Interviewer: A phenylalanine on a target helix, with leucines nearby and charged residues around them, marks this site on an ANTAR domain-containing protein from Leptolyngbya sp. FACHB-36.

The target sequence is: MAQAPASTTTASVRSESSLPPTDLVFLALQGRLRSQGIPSAAALIEAHHEGRVSSRMIVEAAVKANRLSAETLNDPTYLRLIDATFSTLKSNSR

The starting design, an 88-residue minibinder, is: SEEELEEIEEFIEEEAKEDEDVDEDVYNAKDLFELFRYFKKSPNPKSKISILKKYVKMVVDELKRKGYEKQYKLYIKLMRLIERYLSS

Backbone model:
């Protein structure tokens, strides 16, 4: 009888993957982390630029708000991508 | 489109004043609208506003799904404003 192993199954139904860095930045910009003390909108962009709010602080806030796993705090690439996103939003002349 | 922008801003301010039944997560339109104005004055505004459009659309879809009709209508106005800007 026919054996049809469908080898390309993306059956990982529990792949609620971590929030992409850009999505987290915009979640914070929308004010969704105000309860965690993170400014929103232009104030956040300026605070990040001035060093008052770091990528680590934003990830910590997201973990406390149950938006992100705590393992993300140990992912330096993720943190750098957050920083890069803010740099782009603040001044992207080149 | 300046008149439309002012109408949206006034509507957002009025909704924010009636916040006895609305939590902060539902009233994020002011922040997104502020971002739109901020990005308009920034270098490469269309690139940044194109990214913003993605997130405004995600909120629109969420509000429609959750049945928050007043907030949904407000975000649709913001979405249309963004679309007009990007096609100009």
């Amino acid at each position: 009888m026919a054996q049809a192993p469908a080898s390309t199954t993306t059956a990982s139904v529990r792949s609620e993957s971590s929030l992409p860095p850009t999505d987290l930045v915009f979640l914070a910009l929308q004010g969704r982390l105000r309860s965690q003390g993170i400014p929103s909108a232009a104030a956040l962009i300026e605070a990040h630029h001035e060093g008052r709010v770091s990528s680590r602080m934003i990830v910590e806030a997201a973990v406390k708000a149950n938006r992100l796993s705590a393992e993300t705090l140990n992912d330096p690439t993720y943190l750098r991508l957050i920083d890069a996103t803010f740099s782009t939003l603040k001044s992207n002349s080149r | 489109s300046e008149e439309e922008l002012e109408e949206i801003e006034e509507f957002i301010e009025e909704e924010a004043k009636e916040d006895e039944d609305v939590d902060e997560d539902v009233y994020n339109a002011k922040d997104l609208f502020e971002l739109f104005r901020y990005f308009k004055k920034s270098p490469n505004p269309k690139s940044k506003i194109s990214i913003l459009k993605k997130y405004v659309k995600m909120v629109v879809d969420e509000l429609k799904r959750k049945g928050y009709e007043k907030q949904y209508k407000l975000y649709i106005k913001l979405m249309r404003l963004i679309e007009r800007y990007l096609s100009s």

How do they meet?

Designer: The binder's second and third helices lie against that residue, the target's Phe26, and its surroundings. Every structure and binding effect here comes from computation, with nothing measured. Each round edits the working design, the best binder so far.

Interviewer: Do Tyr38Ile and Lys48Glu together gain or lose predicted affinity?

Designer: They are predicted to lose a great deal, leaving no reliable pose. Binder Tyr38 rests on the target's Ala42 and Ile45 and hydrogen-bonds to its Glu46, while binder Lys48 bonds to target Leu89's backbone. Neither replacement side chain can donate such a bond.

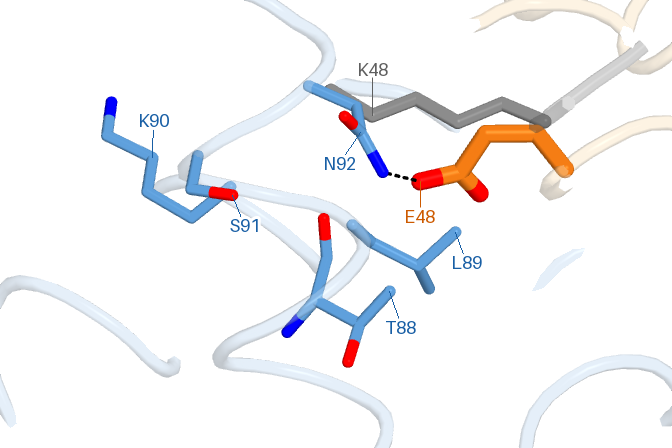
Lys48Glu near target Leu89 and Ser91, with the old side chain gray, the new one orange and target residues blue. Each close-up shows one of several predicted models, with close polar atoms joined by dashes; the description keeps to bonds found in a majority of the models.

Interviewer: Are Phe39Tyr and Val59Glu a help or a hindrance?

Designer: A major predicted hindrance, with no dependable placement. Binder Phe39 nestles among the target's Phe26, Ile45 and Leu89, where a hydroxyl may be unwelcome. But Val59, which grazes target Gln30, also becomes charged, so the blame is unclear.

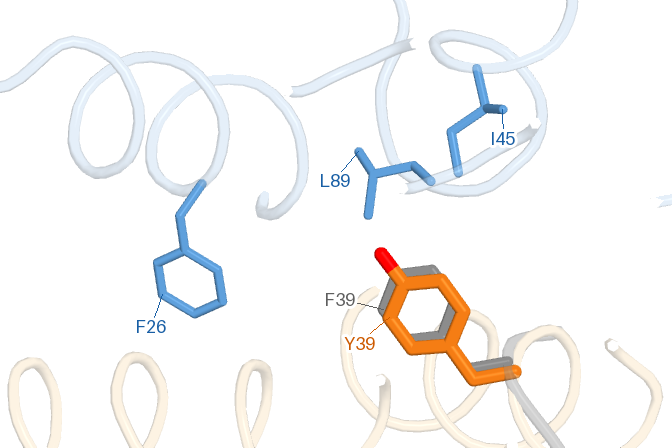
Phe39Tyr among target Phe26, Ile45 and Leu89.

Interviewer: Is Tyr38Phe with Lys48Gln worth synthesizing, if I want a variant predicted to bind more tightly?

Designer: No, it is predicted to bind far worse, and its pose is uncertain. Phenylalanine keeps the ring but lacks the hydroxyl for target Glu46. Glutamine is shorter than lysine and uncharged, perhaps a poorer partner for target Leu89's backbone.

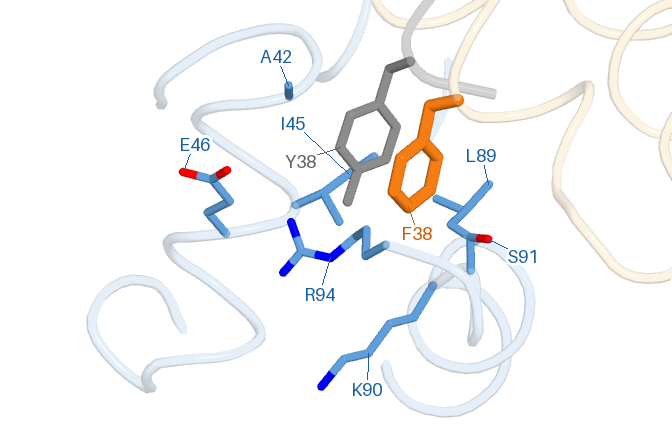
Tyr38Phe beside target Ala42, Ile45 and Glu46.

Interviewer: Which way does computed affinity move with Leu32Phe and Leu52Gln?

Designer: Sharply down, in the prediction. Binder Leu32 leans on target Gln30, and Leu52 brushes target Phe26. Neither replacement holds a stable contact, and the binder's Lys48 loses its backbone bond. Extra bulk or new polarity may disturb how the helices sit.

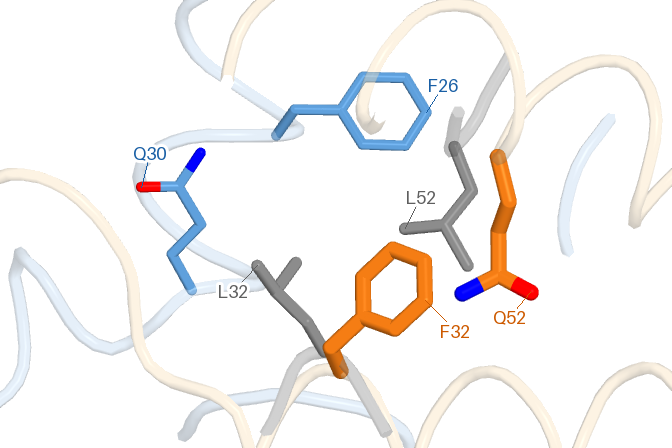
Leu32Phe and Leu52Gln near target Phe26 and Gln30.

Interviewer: What is your verdict on Asp31Thr with Val59Gln?

Designer: A predicted hindrance. Binder Asp31 forms a salt bridge with target Arg34 and a hydrogen bond with Ser40; threonine merely rests against the target's Gln30 and Ala41. The binder's Gln59 skims target Arg32, and its Asn28 gains contact there, apparently without compensating.

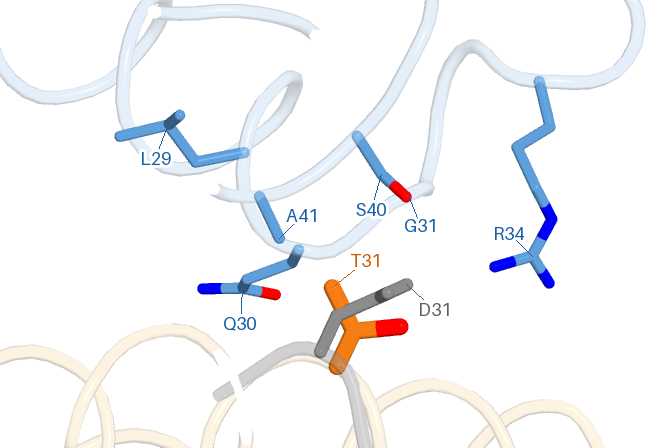
Asp31Thr near target Gln30, Arg34, Ser40 and Ala41.

Interviewer: Would Tyr55Phe with Val59Ile be worth making?

Designer: No, its predicted binding is much weaker. The binder's ring at 55 still lies on the target's Thr22, Asp23 and Phe26, but without the hydroxyl its hydrogen bonds to Asp23 disappear. Ile59, like valine, hardly reaches target Gln30. Binder Phe39 also leaves target Phe26 and Lys48 loses its backbone bond, suggesting a wider shift.

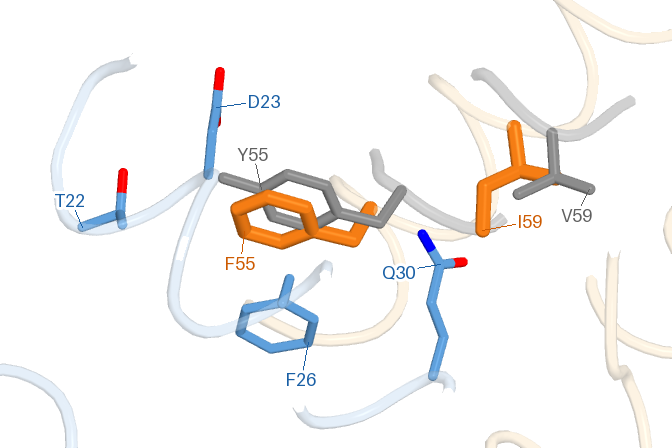
Tyr55Phe and Val59Ile near target Thr22, Asp23, Phe26 and Gln30.

Interviewer: Do Asp25Ser and Phe39Trp raise or lower modelled affinity?

Designer: They lower predicted affinity greatly, and no convincing complex emerges. Serine cannot keep binder Asp25's salt bridge to target Arg32, and tryptophan may be too large for the space by target Ile45 and Leu89.

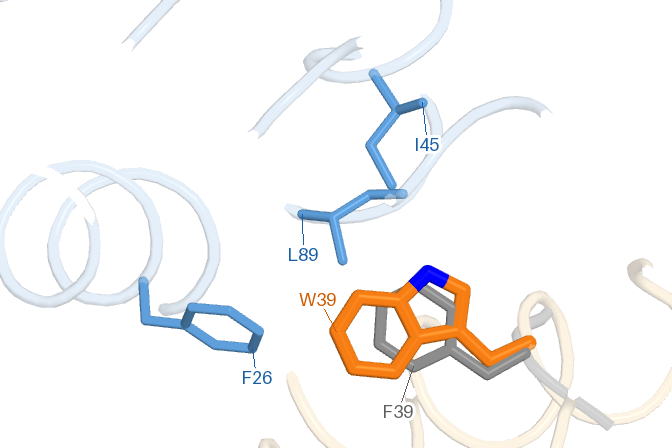
Phe39Trp, overlaid on the earlier design's pose, with target Phe26, Ile45 and Leu89.

Interviewer: Do Leu35Tyr and Phe39Ala help or hurt?

Designer: They hurt badly in the model, which finds no trustworthy pose. Binder Leu35 fits against the target's Leu29 and Ala41. Tyrosine could crowd that spot, while alanine at 39, a helical turn away, probably leaves a hydrophobic gap.

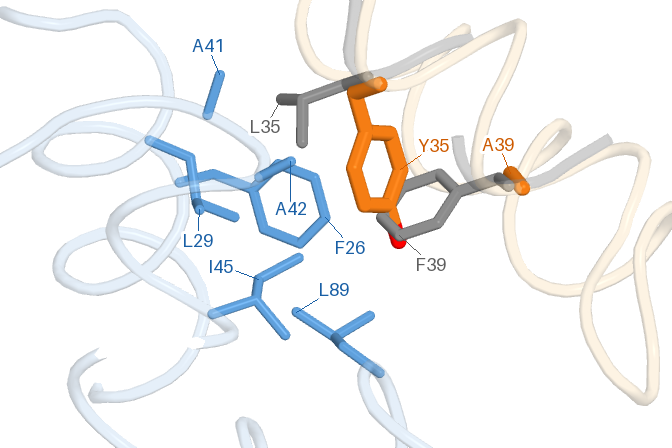
Leu35Tyr and Phe39Ala, overlaid on the earlier design's pose, near target Phe26, Leu29, Ala41 and Ile45.

Interviewer: Should I synthesize Glu34Arg with Tyr38Leu?

Designer: No, it is expected to bind far worse, with no settled placement. Binder Glu34 only grazes target Ala41, but reversing its charge could matter near the target's arginines. Leucine at 38, like isoleucine and phenylalanine, offers target Glu46 no hydrogen bond.

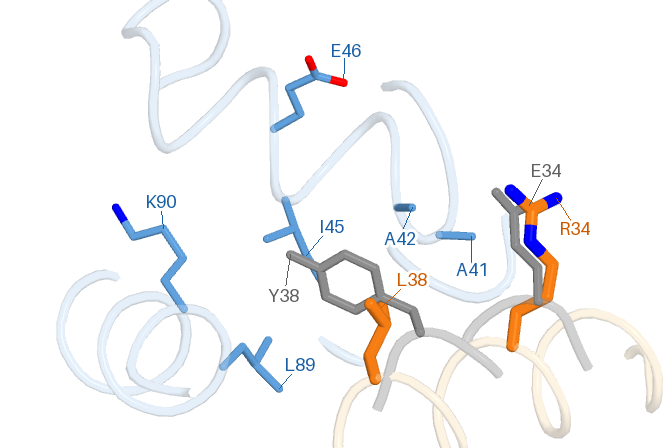
Tyr38Leu and Glu34Arg near target Ala41, Ile45 and Glu46.

Interviewer: Does computed affinity rise or fall with Asn44His and Tyr55Met?

Designer: It is predicted to fall. The binder's loop residue 44 loses its faint touch on target Asn92. Met55 lies on the target's Phe26 and Leu29 but gives up the bonds to Asp23, and binder Phe39 leaves Phe26. Binder Ile51 gains target Leu89 and binder Glu62 pairs with target Arg32, seemingly too little in return.

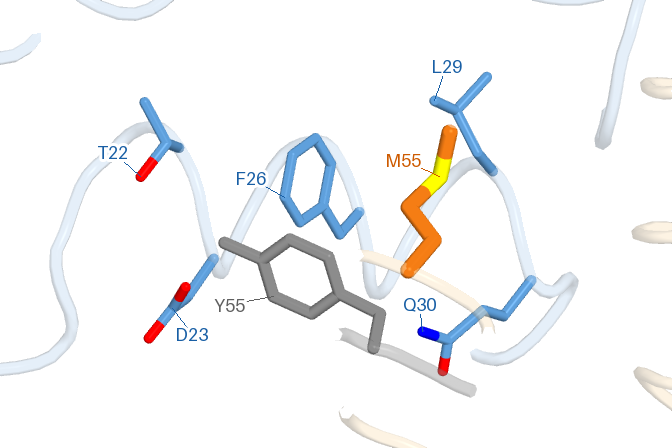
Tyr55Met near target Asp23, Phe26 and Leu29.

Interviewer: How do you judge Phe39Val with Tyr55Phe?

Designer: A large computed setback, without a credible pose. Valine probably cannot span the target's Phe26, Ile45 and Leu89, and position 55 again loses its hydroxyl for target Asp23.

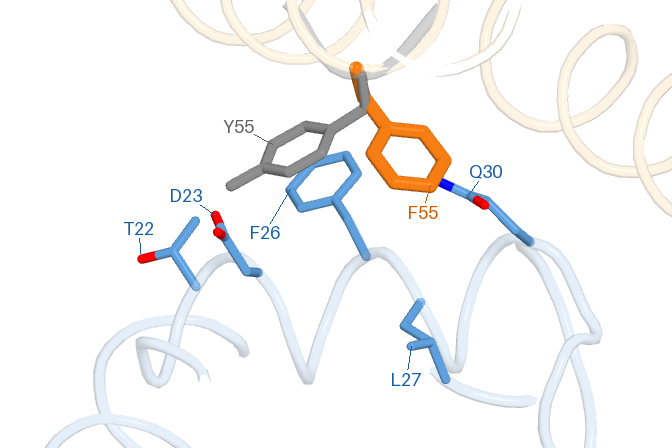
Tyr55Phe, overlaid on the earlier design's pose, near target Thr22, Asp23 and Phe26.

Interviewer: Is Lys48Glu with Ile51Met a candidate for synthesis?

Designer: No, predicted binding is far weaker and the pose unreliable. Binder Ile51 sits on target Phe26, and methionine keeps that position hydrophobic. Glutamate at 48 could repel the backbone oxygen of target Leu89, though this pair cannot separate the effects.

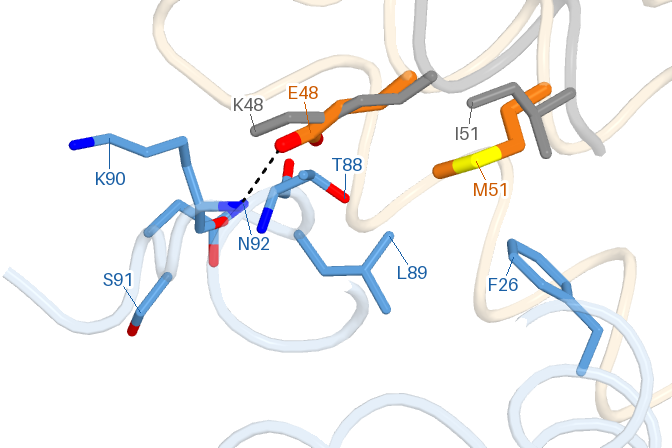
Lys48Glu and Ile51Met near target Phe26, Thr88 and Leu89.

Interviewer: Is modelled affinity gained or lost with Glu34Phe and Lys48Met?

Designer: Much is lost, by prediction, along with any clear pose. Methionine resembles lysine's hydrocarbon stem but lacks the amine that reaches target Leu89's backbone. Phenylalanine at 34 also adds bulk near target Ala41.

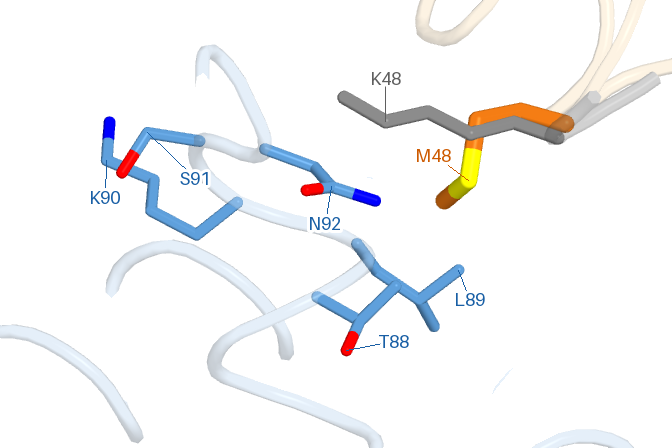
Lys48Met, overlaid on the earlier design's pose, near target Leu89 and Ser91.

Interviewer: Help or hindrance: Leu32Ile with Leu35Met?

Designer: A severe predicted hindrance, with no firm placement. The original leucines meet the target's Gln30, Leu29 and Ala41. Both replacements remain hydrophobic, so shape may matter here, and isoleucine also suits a helix less well.

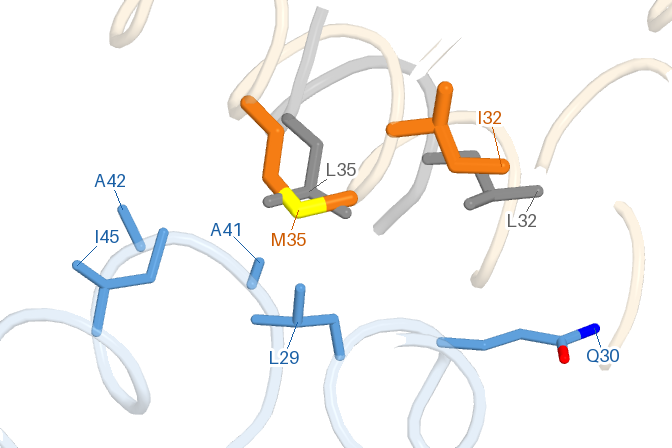
Leu35Met and Leu32Ile near target Leu29, Gln30 and Ala41.

Interviewer: Would you make Glu34Asp with Asn44Gln?

Designer: No, it is expected to bind far worse, and its position is unresolved. The original residues only skim the target's Ala41 and Asn92, so the contacts don't explain this.

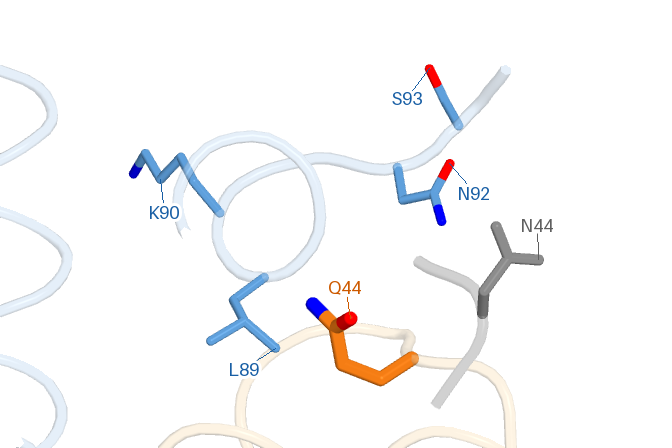
Asn44Gln, overlaid on the earlier design's pose, near target Asn92 and Ser93.

Interviewer: Are Asp31Asn and Lys54Tyr expected to gain or lose affinity?

Designer: They gain predicted affinity, and both enter the working design. Binder Asn31 gives up aspartate's links to the target's Arg34 and Ser40, but still rests on Gln30 and now hydrogen-bonds to its backbone. An amide can donate to a backbone oxygen, as aspartate cannot, which may help. Tyr54 drops lysine's salt bridge to target Asp23 and finds no lasting contact, and binder Phe39 slips off target Phe26. The contacts explain the gain only partly, and neither edit can claim it alone.

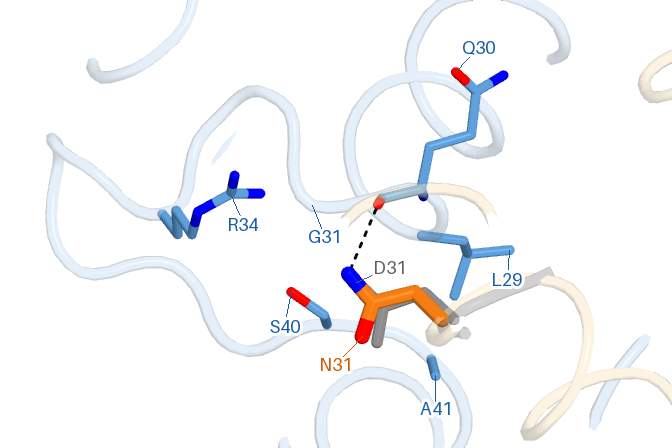
Asp31Asn near target Gln30, Arg34 and Ser40.

Interviewer: And your verdict on Leu32Gln with Met58His?

Designer: A large predicted hindrance against the new working design. Binder Gln32 still meets target Gln30, but binder Asn28 no longer does, and His58 loses methionine's light touch on target Asp23. As with the other replacements at 32, leucine's particular fit may be missed.

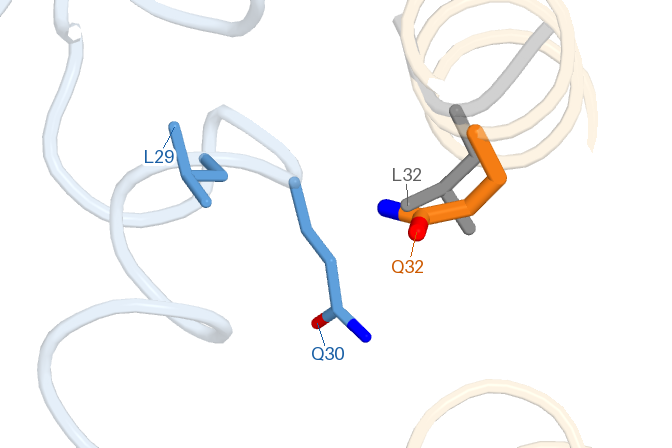
Leu32Gln beside target Leu29 and Gln30.

Interviewer: Is Ile51Met with Met58Lys worth synthesizing?

Designer: Yes, likely worth it: predicted binding improves, and both edits stay. Where isoleucine met just target Phe26, the longer Met51 also reaches Thr88 and Leu89. Binder Lys58 forms a salt bridge with target Asp23, while binder Tyr55 releases Asp23 and Thr22. The binder's Leu35 and Phe39 close onto target Phe26, and its Tyr27 bonds to target Ser40. Fuller packing and charge pairing plausibly contribute together. Met51's earlier poor showing may therefore owe more to its partner, Lys48Glu, though the background also differs.

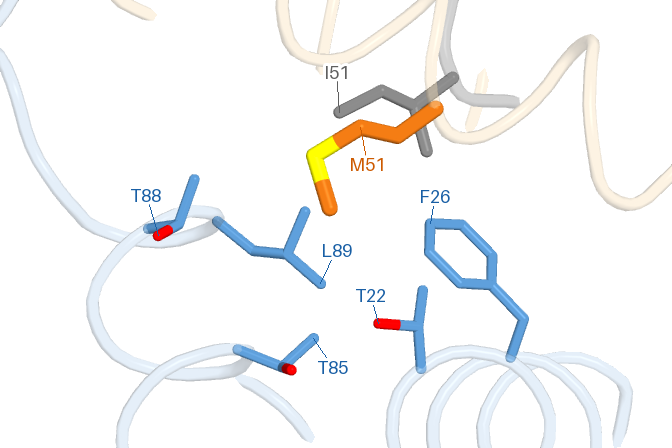
Ile51Met near target Phe26, Thr88 and Leu89.

Interviewer: Which design comes out best overall?

Designer: This last one, carrying Asp31Asn, Ile51Met, Lys54Tyr and Met58Lys. It is predicted to bind far better than the start, with a confidently modelled interface.

Its sequence is: SEEELEEIEEFIEEEAKEDEDVDEDVYNAKNLFELFRYFKKSPNPKSKISMLKYYVKKVVDELKRKGYEKQYKLYIKLMRLIERYLSS

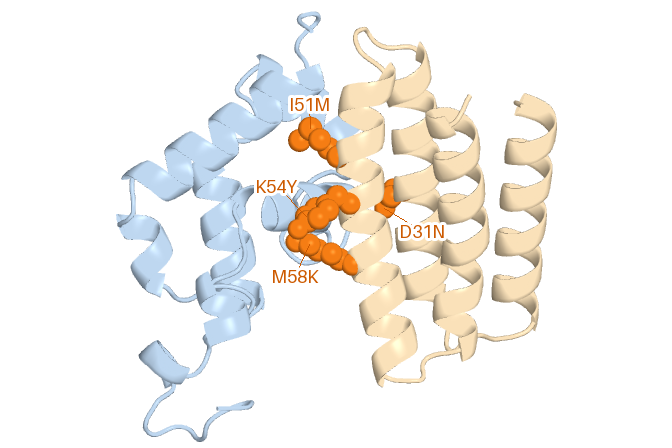
The final complex, with the target pale blue, the binder pale orange and side chains that differ from the start as orange spheres.

Interviewer: So what does this target want from a binder?

Designer: The predictions favor hydrophobic cover for the target's Phe26, Leu29, Ile45 and Leu89, supplied by the binder's Leu35, Phe39, Met51 and Leu52, with Leu32 against target Gln30.

Around that, they favor well-placed hydrogen-bond donors. Binder Tyr38 serves target Glu46, Lys48 the backbone of target Leu89 and Ser91, and Asn31 the backbone of target Gln30. Binder Tyr55 covers target Phe26 and, in the final model, bonds to the target's Gln30 and Arg32. A positive charge at binder position 58 suits target Asp23.

They disfavor removing the hydroxyls at binder positions 38 and 55, replacing Lys48, resizing Phe39 or swapping the interface leucines, even for similar residues. Since every edit comes paired with another, these preferences remain inferences about the individual positions.